# Changing an antibody Fv against a Lokiarchaeota Roadblock/LAMTOR2 protein

Target, a Roadblock/LAMTOR2 domain-containing protein from Candidatus Lokiarchaeota archaeon: MRDRLISHSQVSYFLNKVIQNFPNFAAGVVADKNGFPLASKITHNFPYREQDLALEAIADERNFIPSSQYVKVKRSLNQNGTIKLLLILHKPNQYVNGFKKLKNIIRRQILF

Starting Fv: VH: QVQLQESGAELVRPGASVKLSCKASGYTLDISYYNWVKQRPGQGLEWIGNIRQYNGKTNYNQKFKDKATLTVDKSSNTAYIQLSSPTSEDSAVYYCTRSTYADEYWGQGTTLTVSA VL: DIQLTQSPALMSASPGEKVTMTCSASSSVRFIYWYQQKPRSSPKPWIYLINKLDSGVPARFSGSGSGTSYSLTISSMEAEDAATYYCQQFNNSRWTFGGGTKLELK

Modelled complex:
């Protein structure tokens, strides 16, 4: 499979698009296979750091960011799974149609 | 594939500023970091710092913050490390690395010798 | 800052022997990475995310651990495995290396 070129502006545009559609957005990160943060957007009062989000994004199981307070959405952004997305939304989530829209935004985003 | 071309071996006198380079070729991605790693003969690896390609933002190991200055030239895809006031303790192999979304590349290393 | 202490600093193994080396962190870390370095060569990424083998790494290698205690294991020593192995972690994009374990062929 051919990898596409990726830029910081493309990743930032994607994250901004998610933010524009989800007012309960808390944080988002795009990370590489090692958990290195490629880009992030973190709201002012969110208590976890970019690095913690990047490592959470690549984790196979839930770890240190509690699901009791947040909705976590993890997705791979490329075919070989080396680019990981983690989105964190505040609970309760009152945007059921927003989740369908979020899935569509993620599904249509082919960065690679 | 990304290839890293590092500057050649350097022999310098104490106090003479030195600047080592690390040029990335192949596909270039601005979302990556360069890391610089020092290794004295017979010693382990010491992380010096990193620099983000797209905005030049740096993080330094506190041990090296007054010794090393990292820069990047986006137009030439080249990262630099400048060592101030070199002493014999700065004699080492200096590796650059470039971390991308899929891979981590290491240069072959540049040997710096600071003669007394 | 998190410090990584590798043990032992130097060890030997005969072909076919099981080899285990350790990496201890001064406080809990989520992931450990391993590098292999041979003389006059740059380090090579070897194991990432605790237990995932980098491309080209033989299946006899494995990684394990959690919290502050991590290990690299070679199930059956081969001559080509003689090298120095470094553990590494990063936090806030800042790297830390262990001091290394030099593995020699006996």
């Amino acid at each position: 499979m051919r990898d596409r070129l990726i830029s910081h502006s493309q990743v930032s545009y994607f994250l901004n698009k998610v933010i524009q559609n989800f007012p309960n957005f808390a944080a988002g990160v795009v990370a590489d296979k090692n958990g290195f943060p490629l880009a992030s957007k973190i709201t002012h009062n969110f208590p976890y750091r970019e690095q913690d989000l990047a490592l959470e994004a690549i984790a196979d199981e839930r770890n240190f960011i509690p699901s009791s307070q947040y909705v976590k959405v993890k997705r791979s952004l490329n075919q070989n799974g080396t680019i990981k997305l983690l989105l964190i939304l505040h609970k309760p989530n009152q945007y059921v149609n927003g989740f369908k829209k979020l899935k569509n935004i993620i599904r249509r985003q082919i960065l690679f | 594939q990304v290839q890293l071309q590092e500057s050649g071996a350097e022999l310098v006198r104490p106090g003479a500023s030195v600047k080592l380079s690390c040029k990335a070729s192949g596909y270039t991605l601005d979302i990556s970091y360069y890391n610089w790693v020092k290794q004295r003969p017979g010693q382990g690896l010491e992380w010096i710092g990193n620099i983000r390609q797209y905005n030049g933002k740096t993080n330094y190991n506190q041990k090296f913050k007054d010794k090393a200055t990292l820069t990047v030239d986006k137009s030439s895809n080249t990262a630099y490390i400048q060592l101030s006031s070199p002493t014999s303790e700065d004699s080492a192999v200096y590796y650059c690395t470039r971390s991308t979304y899929a891979d981590e590349y290491w240069g072959q290393g540049t040997t710096l010798t600071v003669s007394a | 800052d998190i410090q990584l202490t590798q043990s032992p600093a130097l060890m030997s193994a005969s072909p076919g022997e099981k080899v285990t080396m350790t990496c201890s962190a001064s406080s809990s870390v989520r992931f450990i990475y391993w590098y292999q370095q041979k003389p006059r060569s740059s380090p090579k990424p070897w194991i990432y995310l605790i237990n995932k083998l980098d491309s080209g790494v033989p299946a006899r290698f494995s990684g394990s651990g959690s919290g502050t205690s991590y290990s690299l294991t070679i199930s059956s020593m081969e001559a080509e495995d003689a090298a120095t192995y470094y553990c590494q972690q990063f936090n806030n994009s800042r790297w830390t290396f262990g001091g290394g374990t030099k593995l020699e062929l006996k």

The site included the target's N-terminal residues L5 to H8, a stretch from D32 to L38, and a region around the E50 to I58 helix. The heavy chain (HC) mainly covered the N-terminal side, and the light chain (LC) lay against the helix.

Binder residues are marked HC or LC and numbered sequentially along each chain; unmarked residues are the target's. All structures and outcomes were computed rather than measured, with each change judged by its modelled interface. Every design was built on and compared with the baseline, the best design up to that point.

## Design 1: HC I31F + HC Y101L

Predicted affinity was about the same, and the baseline stayed. HC F31 kept the isoleucine's contacts with I6, S7, H8 and L38 and also reached V11. HC Y101 had lain against I6, L38, I83 and F112, but the smaller leucine touched only F112. Elsewhere, the LC F90 backbone gained a hydrogen bond to Q51, while HC Y27 and HC L29 lost L5. Gains and losses may have cancelled.

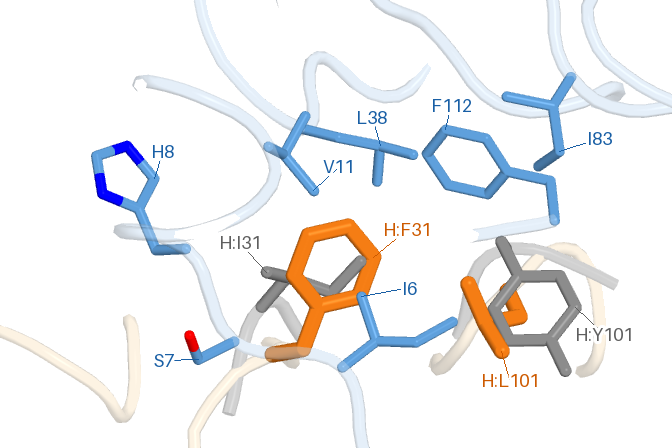
HC I31F + HC Y101L near I6, H8, V11, L38 and F112, with old side chains gray, new ones orange and target residues blue. These views use one predicted model apiece and draw its polar contacts as dashes; only those that persist from model to model count as bonds in the text.

## Design 2: HC D30S + HC A102F

This pair ranked worse and was dropped. HC D30 had touched S7 and hydrogen-bonded to the H8 backbone, which a shorter, neutral serine might do less well. HC A102 had only grazed K33, and phenylalanine may have been too bulky there. The model placed this variant with too little confidence to check either idea.

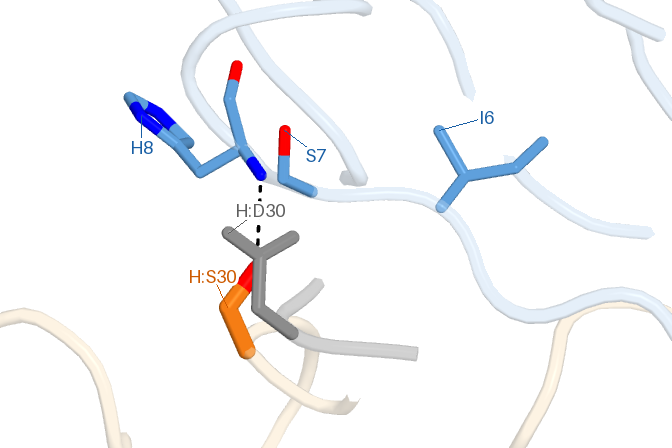
HC D30S beside I6, S7 and H8.

## Design 3: HC D30R + LC R30S

The result was a large predicted loss. LC R30 had rested on L55 and F64 and formed a salt bridge with E56, roles serine lacks the length and charge to fill. Arginine at HC 30 also removed the carboxylate beside the H8 backbone. No reliable pose emerged, and neither change was kept.

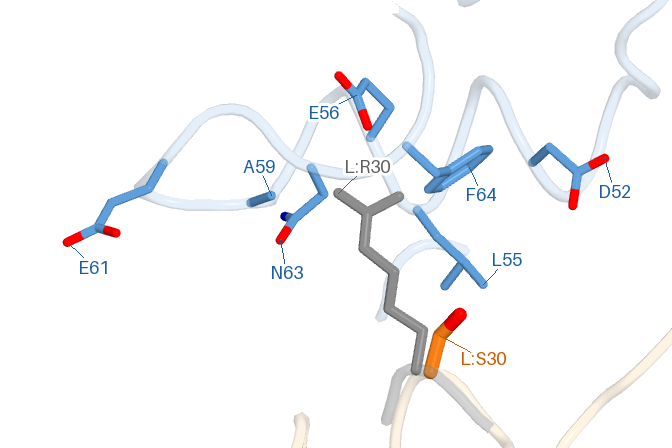
LC R30S laid onto the baseline pose near L55, E56 and F64.

## Design 4: HC D30E + LC Y33M

Predicted affinity was lower, leaving the baseline unchanged. Glutamate preserved the charge at HC 30, but its extra carbon could have misaligned the bond to H8. LC Y33 had touched N34 and hydrogen-bonded to its backbone, and methionine has no hydroxyl to offer. The new contacts were uncertain.

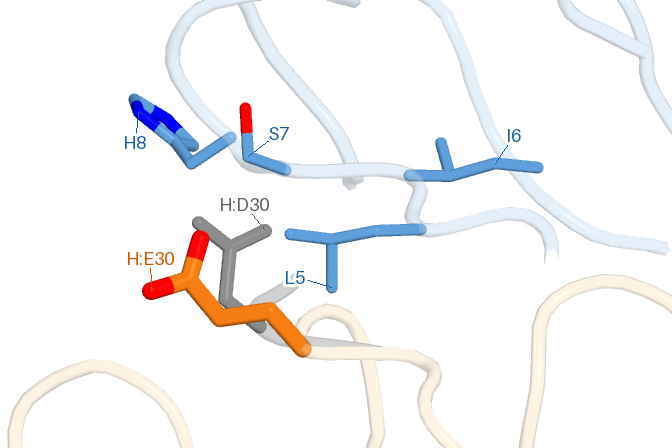
HC D30E alongside L5, I6, S7 and H8.

## Design 5: HC unchanged, LC L49F + LC N91Q

These changes were predicted to diminish binding and were discarded. LC L49 had packed against I58, where a rigid ring may fit less easily. LC N91 had only brushed Q51, so the old contacts say little about lengthening it, and the variant could not be placed reliably.

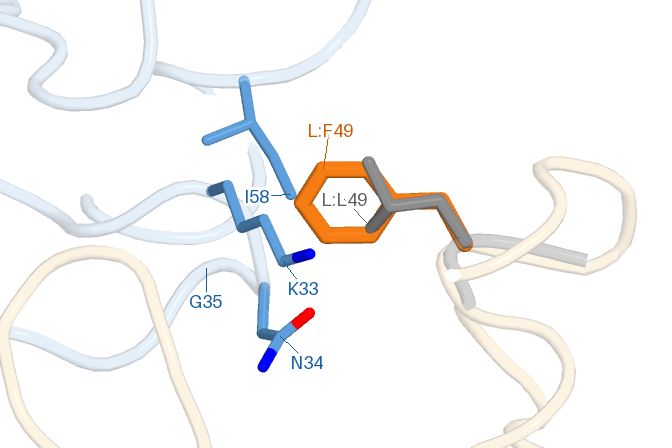
LC L49F superimposed on the baseline pose near K33, N34 and I58.

## Design 6: HC R52K + LC F90L

The design ranked worse and was set aside. HC R52 had formed a salt bridge with E50; lysine keeps the charge but has less reach and fewer hydrogen-bonding options. LC F90 had covered G35, and leucine offers a smaller surface. Without a dependable pose, the cause remained open.

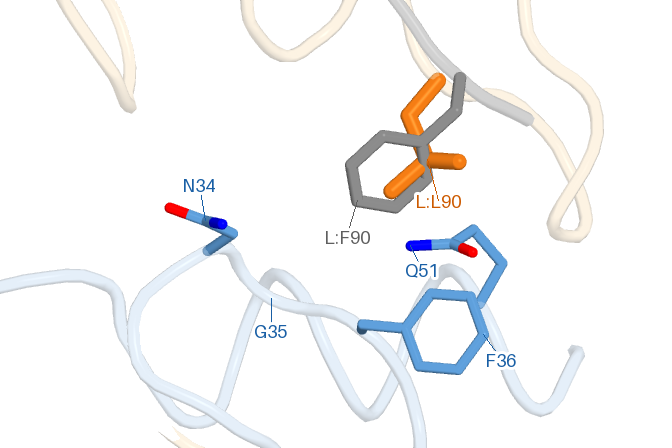
LC F90L laid onto the baseline pose beside N34, G35, F36 and Q51.

## Design 7: LC F31W + LC L49S

Predicted affinity was much lower, so the baseline held. LC F31 had sat on L55, I58 and A59, with LC L49 also touching I58. Enlarging one side chain while making the other small and polar plausibly spoiled their shared hydrophobic patch, although the new arrangement was unresolved.

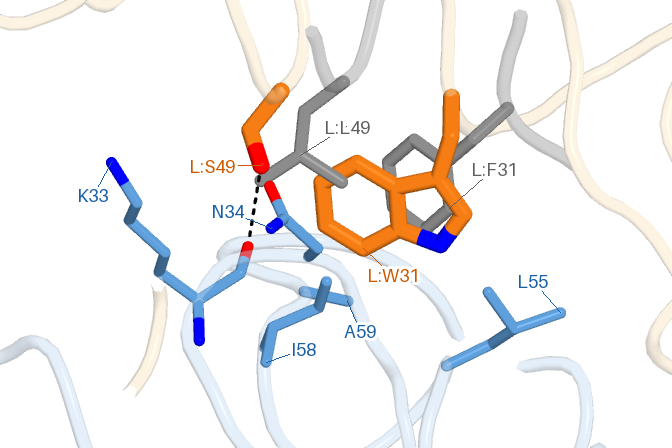
LC F31W + LC L49S near L55, I58 and A59.

## Design 8: LC L49S + LC K52H

This was a predicted loss and was not carried forward. Serine again removed the nonpolar partner for I58. LC K52 had paired with D60, and a shorter, mostly neutral histidine is a poor substitute in a salt bridge. Both explanations are inferences, as the pose was uncertain.

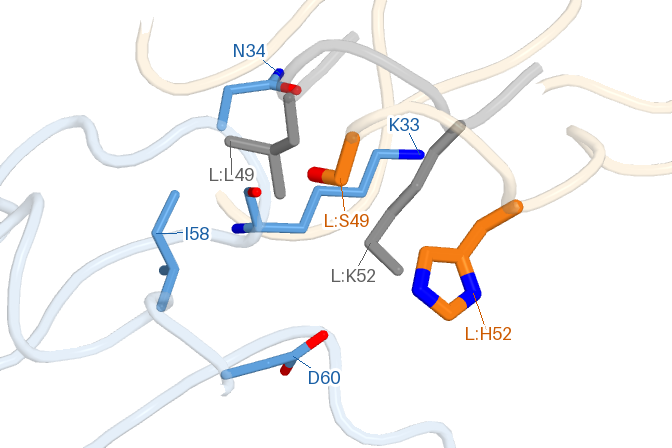
LC L49S + LC K52H near I58 and D60.

## Design 9: HC Y101F + LC F31I

The pair ranked worse, and the baseline remained. HC Y101F removed only a hydroxyl from the ring lying on I6, L38, I83 and F112. LC F31I replaced the flat ring spanning L55, I58 and A59 with a branched side chain, which may have covered them less well. No trustworthy pose showed which mattered.

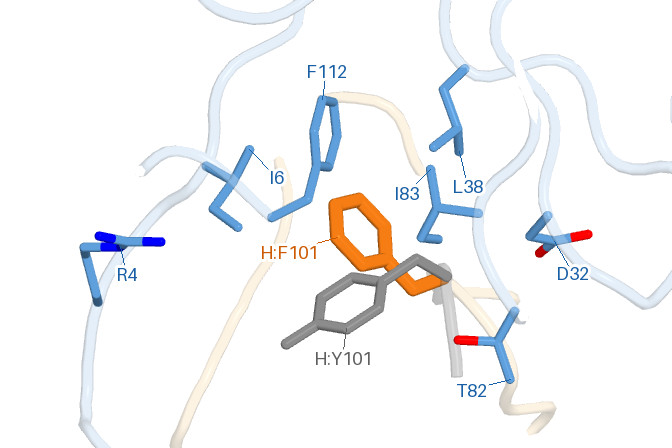
HC Y101F among I6, L38, I83 and F112.

## Design 10: LC F90L + LC N92G

Predicted affinity was lower, and both changes were dropped. Leucine again replaced the ring over G35. Glycine removed the side chain of LC N92, which had hydrogen-bonded to R49, and may have loosened CDR-L3. The variant's own contacts could not be established.

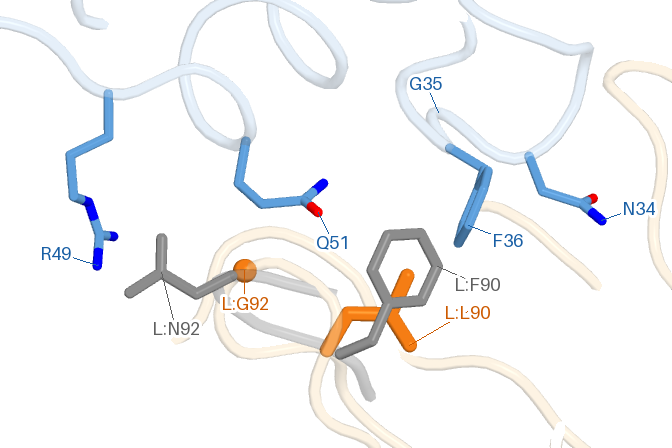
LC F90L + LC N92G overlaid on the baseline pose near G35, R49 and Q51.

## Design 11: HC Y54A + LC R30M

This combination was predicted to diminish binding and was not kept. Alanine removed the HC Y54 ring that had leaned on H8. Methionine at LC 30 could in principle still cover L55 and F64, but could not form a salt bridge with E56. Its placement was too uncertain to say more.

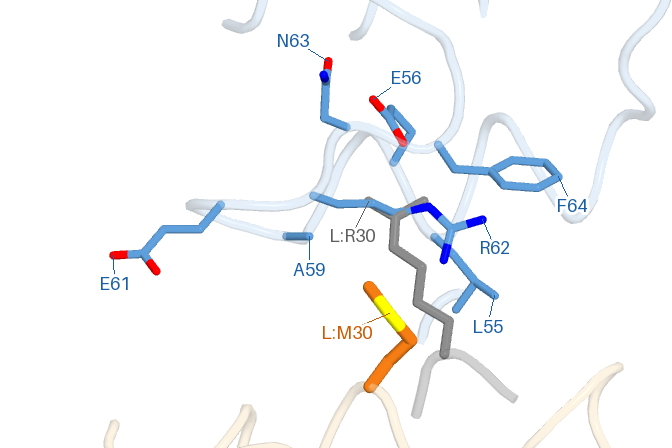
LC R30M near L55, E56 and F64.

## Design 12: HC L29T + HC Y101L

Predicted affinity was higher, and this became the baseline. HC L29 had packed on L5 and I6, whereas threonine hydrogen-bonded to the I6 backbone. A small polar side chain may suit this loop's accessible main chain. HC L101 retained I6, I83 and F112 but lost L38, and HC A102 settled against K33. The same leucine had made fewer contacts in design 1, so its fit apparently depended on its neighbours.

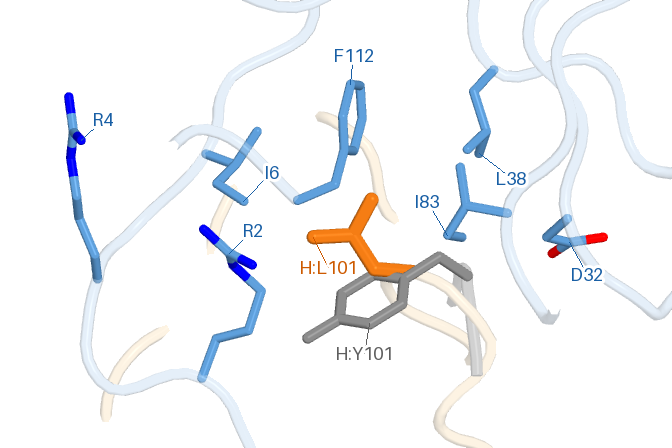
HC Y101L near I6, L38, I83 and F112.

## Design 13: HC D30L + LC L49D

A large predicted loss followed, and design 12 remained the baseline. Leucine at HC 30 had no side-chain acceptor for the H8 backbone, while aspartate at LC 49 put a charge where leucine had met the nonpolar I58. Both look like chemical mismatches, though no reliable pose confirmed them.

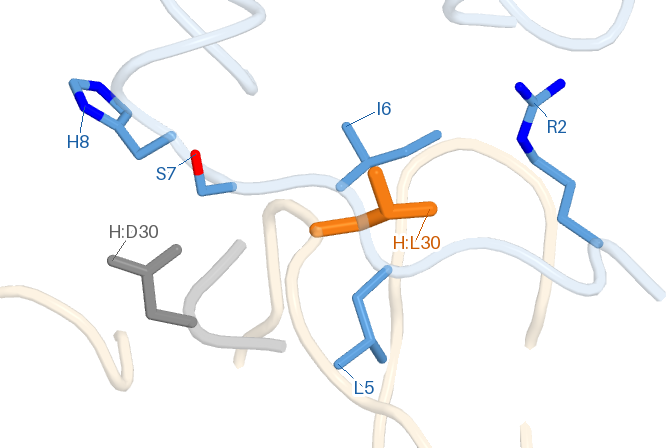
HC D30L laid onto the baseline pose beside I6, S7 and H8.

## Design 14: LC F90Y + LC W95I

This design ranked far better and took over as the baseline. LC F90 had been touching N34, G35 and L55; tyrosine kept G35 and shifted to F36 and Q51. The LC N92 backbone gained a hydrogen bond to Q51, while HC I31 lost S7. Neither residue at LC 95 made steady contact with the target, so any effect there was probably indirect, perhaps through the shape of CDR-L3. The contacts do not fully explain the size of the predicted gain.

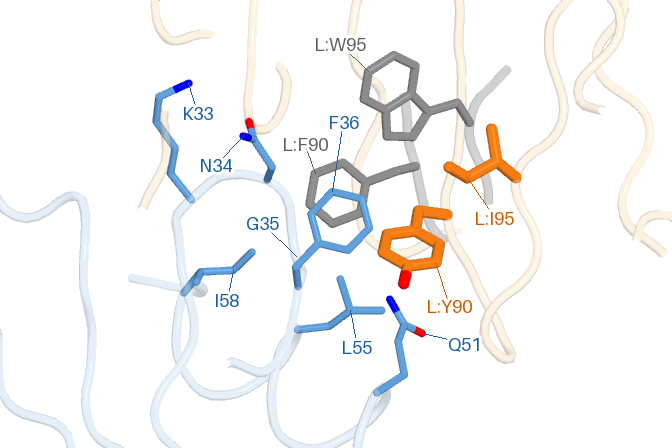
LC F90Y + LC W95I near N34, G35, F36, Q51 and L55.

## Design 15: HC S99N + LC Y90L

These changes were predicted to boost binding and were kept. HC S99 had touched F36; asparagine preserved that and added hydrogen bonds to D32 and N34, which suited its longer reach and its ability to both donate and accept. HC A102 gained contact with D32. LC L90 held G35 and Q51 but gave up F36, while HC L101 lost I83 and LC N92 lost its backbone bond to Q51.

The new hydrogen bonds are a plausible source of the predicted gain, but neither change was tried alone. Leucine at LC 90 had also appeared in designs 6 and 10, so its accompanying changes evidently mattered.

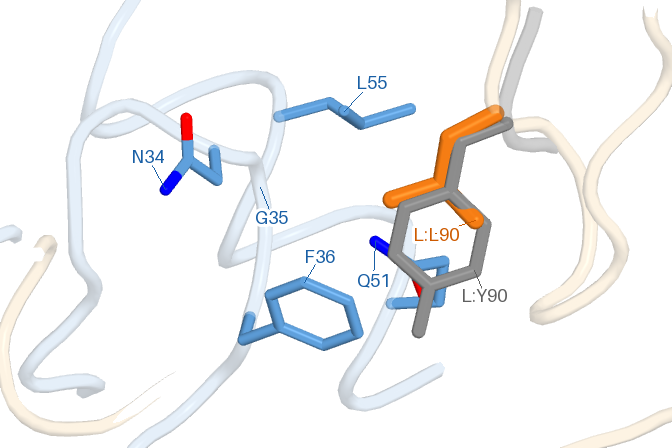
LC Y90L beside N34, G35, F36 and Q51.

## What the target wants from a binder

Design 15 was the best overall, ranking far better than the start with a confidently predicted interface. It carried HC L29T + HC S99N + HC Y101L + LC F90L + LC W95I.

Final Fv: VH: QVQLQESGAELVRPGASVKLSCKASGYTTDISYYNWVKQRPGQGLEWIGNIRQYNGKTNYNQKFKDKATLTVDKSSNTAYIQLSSPTSEDSAVYYCTRNTLADEYWGQGTTLTVSA VL: DIQLTQSPALMSASPGEKVTMTCSASSSVRFIYWYQQKPRSSPKPWIYLINKLDSGVPARFSGSGSGTSYSLTISSMEAEDAATYYCQQLNNSRITFGGGTKLELK

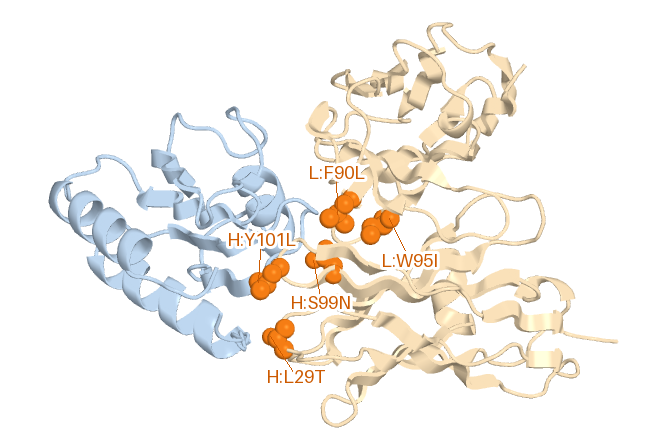
The final complex, with the target pale blue, the binder pale orange and side chains that differ from the start as orange spheres.

The predictions favor short hydrogen-bonding side chains along the target's loops: HC T29 and HC D30 at the I6 and H8 backbones, and HC N99 at D32 and N34. They favor hydrophobic cover from HC L101 on I6, L38 and F112, and from LC F31 and LC L49 around I58, with aromatic HC Y33 on F36, HC Y54 on H8 and LC Y33 on N34. LC 90, over G35, worked as tyrosine or leucine alongside LC I95.

The modelled interface also retained complementary charges: HC R52 with E50, LC R30 with E56, LC K52 with D60, and LC D54 with K33.

The predictions argue against replacing HC D30, disturbing LC F31 or LC L49, weakening the salt bridges at HC 52, LC 30 and LC 52, or removing the hydrogen-bonding groups of LC Y33 and LC N92. Because every design paired two changes, these preferences are inferred from combinations.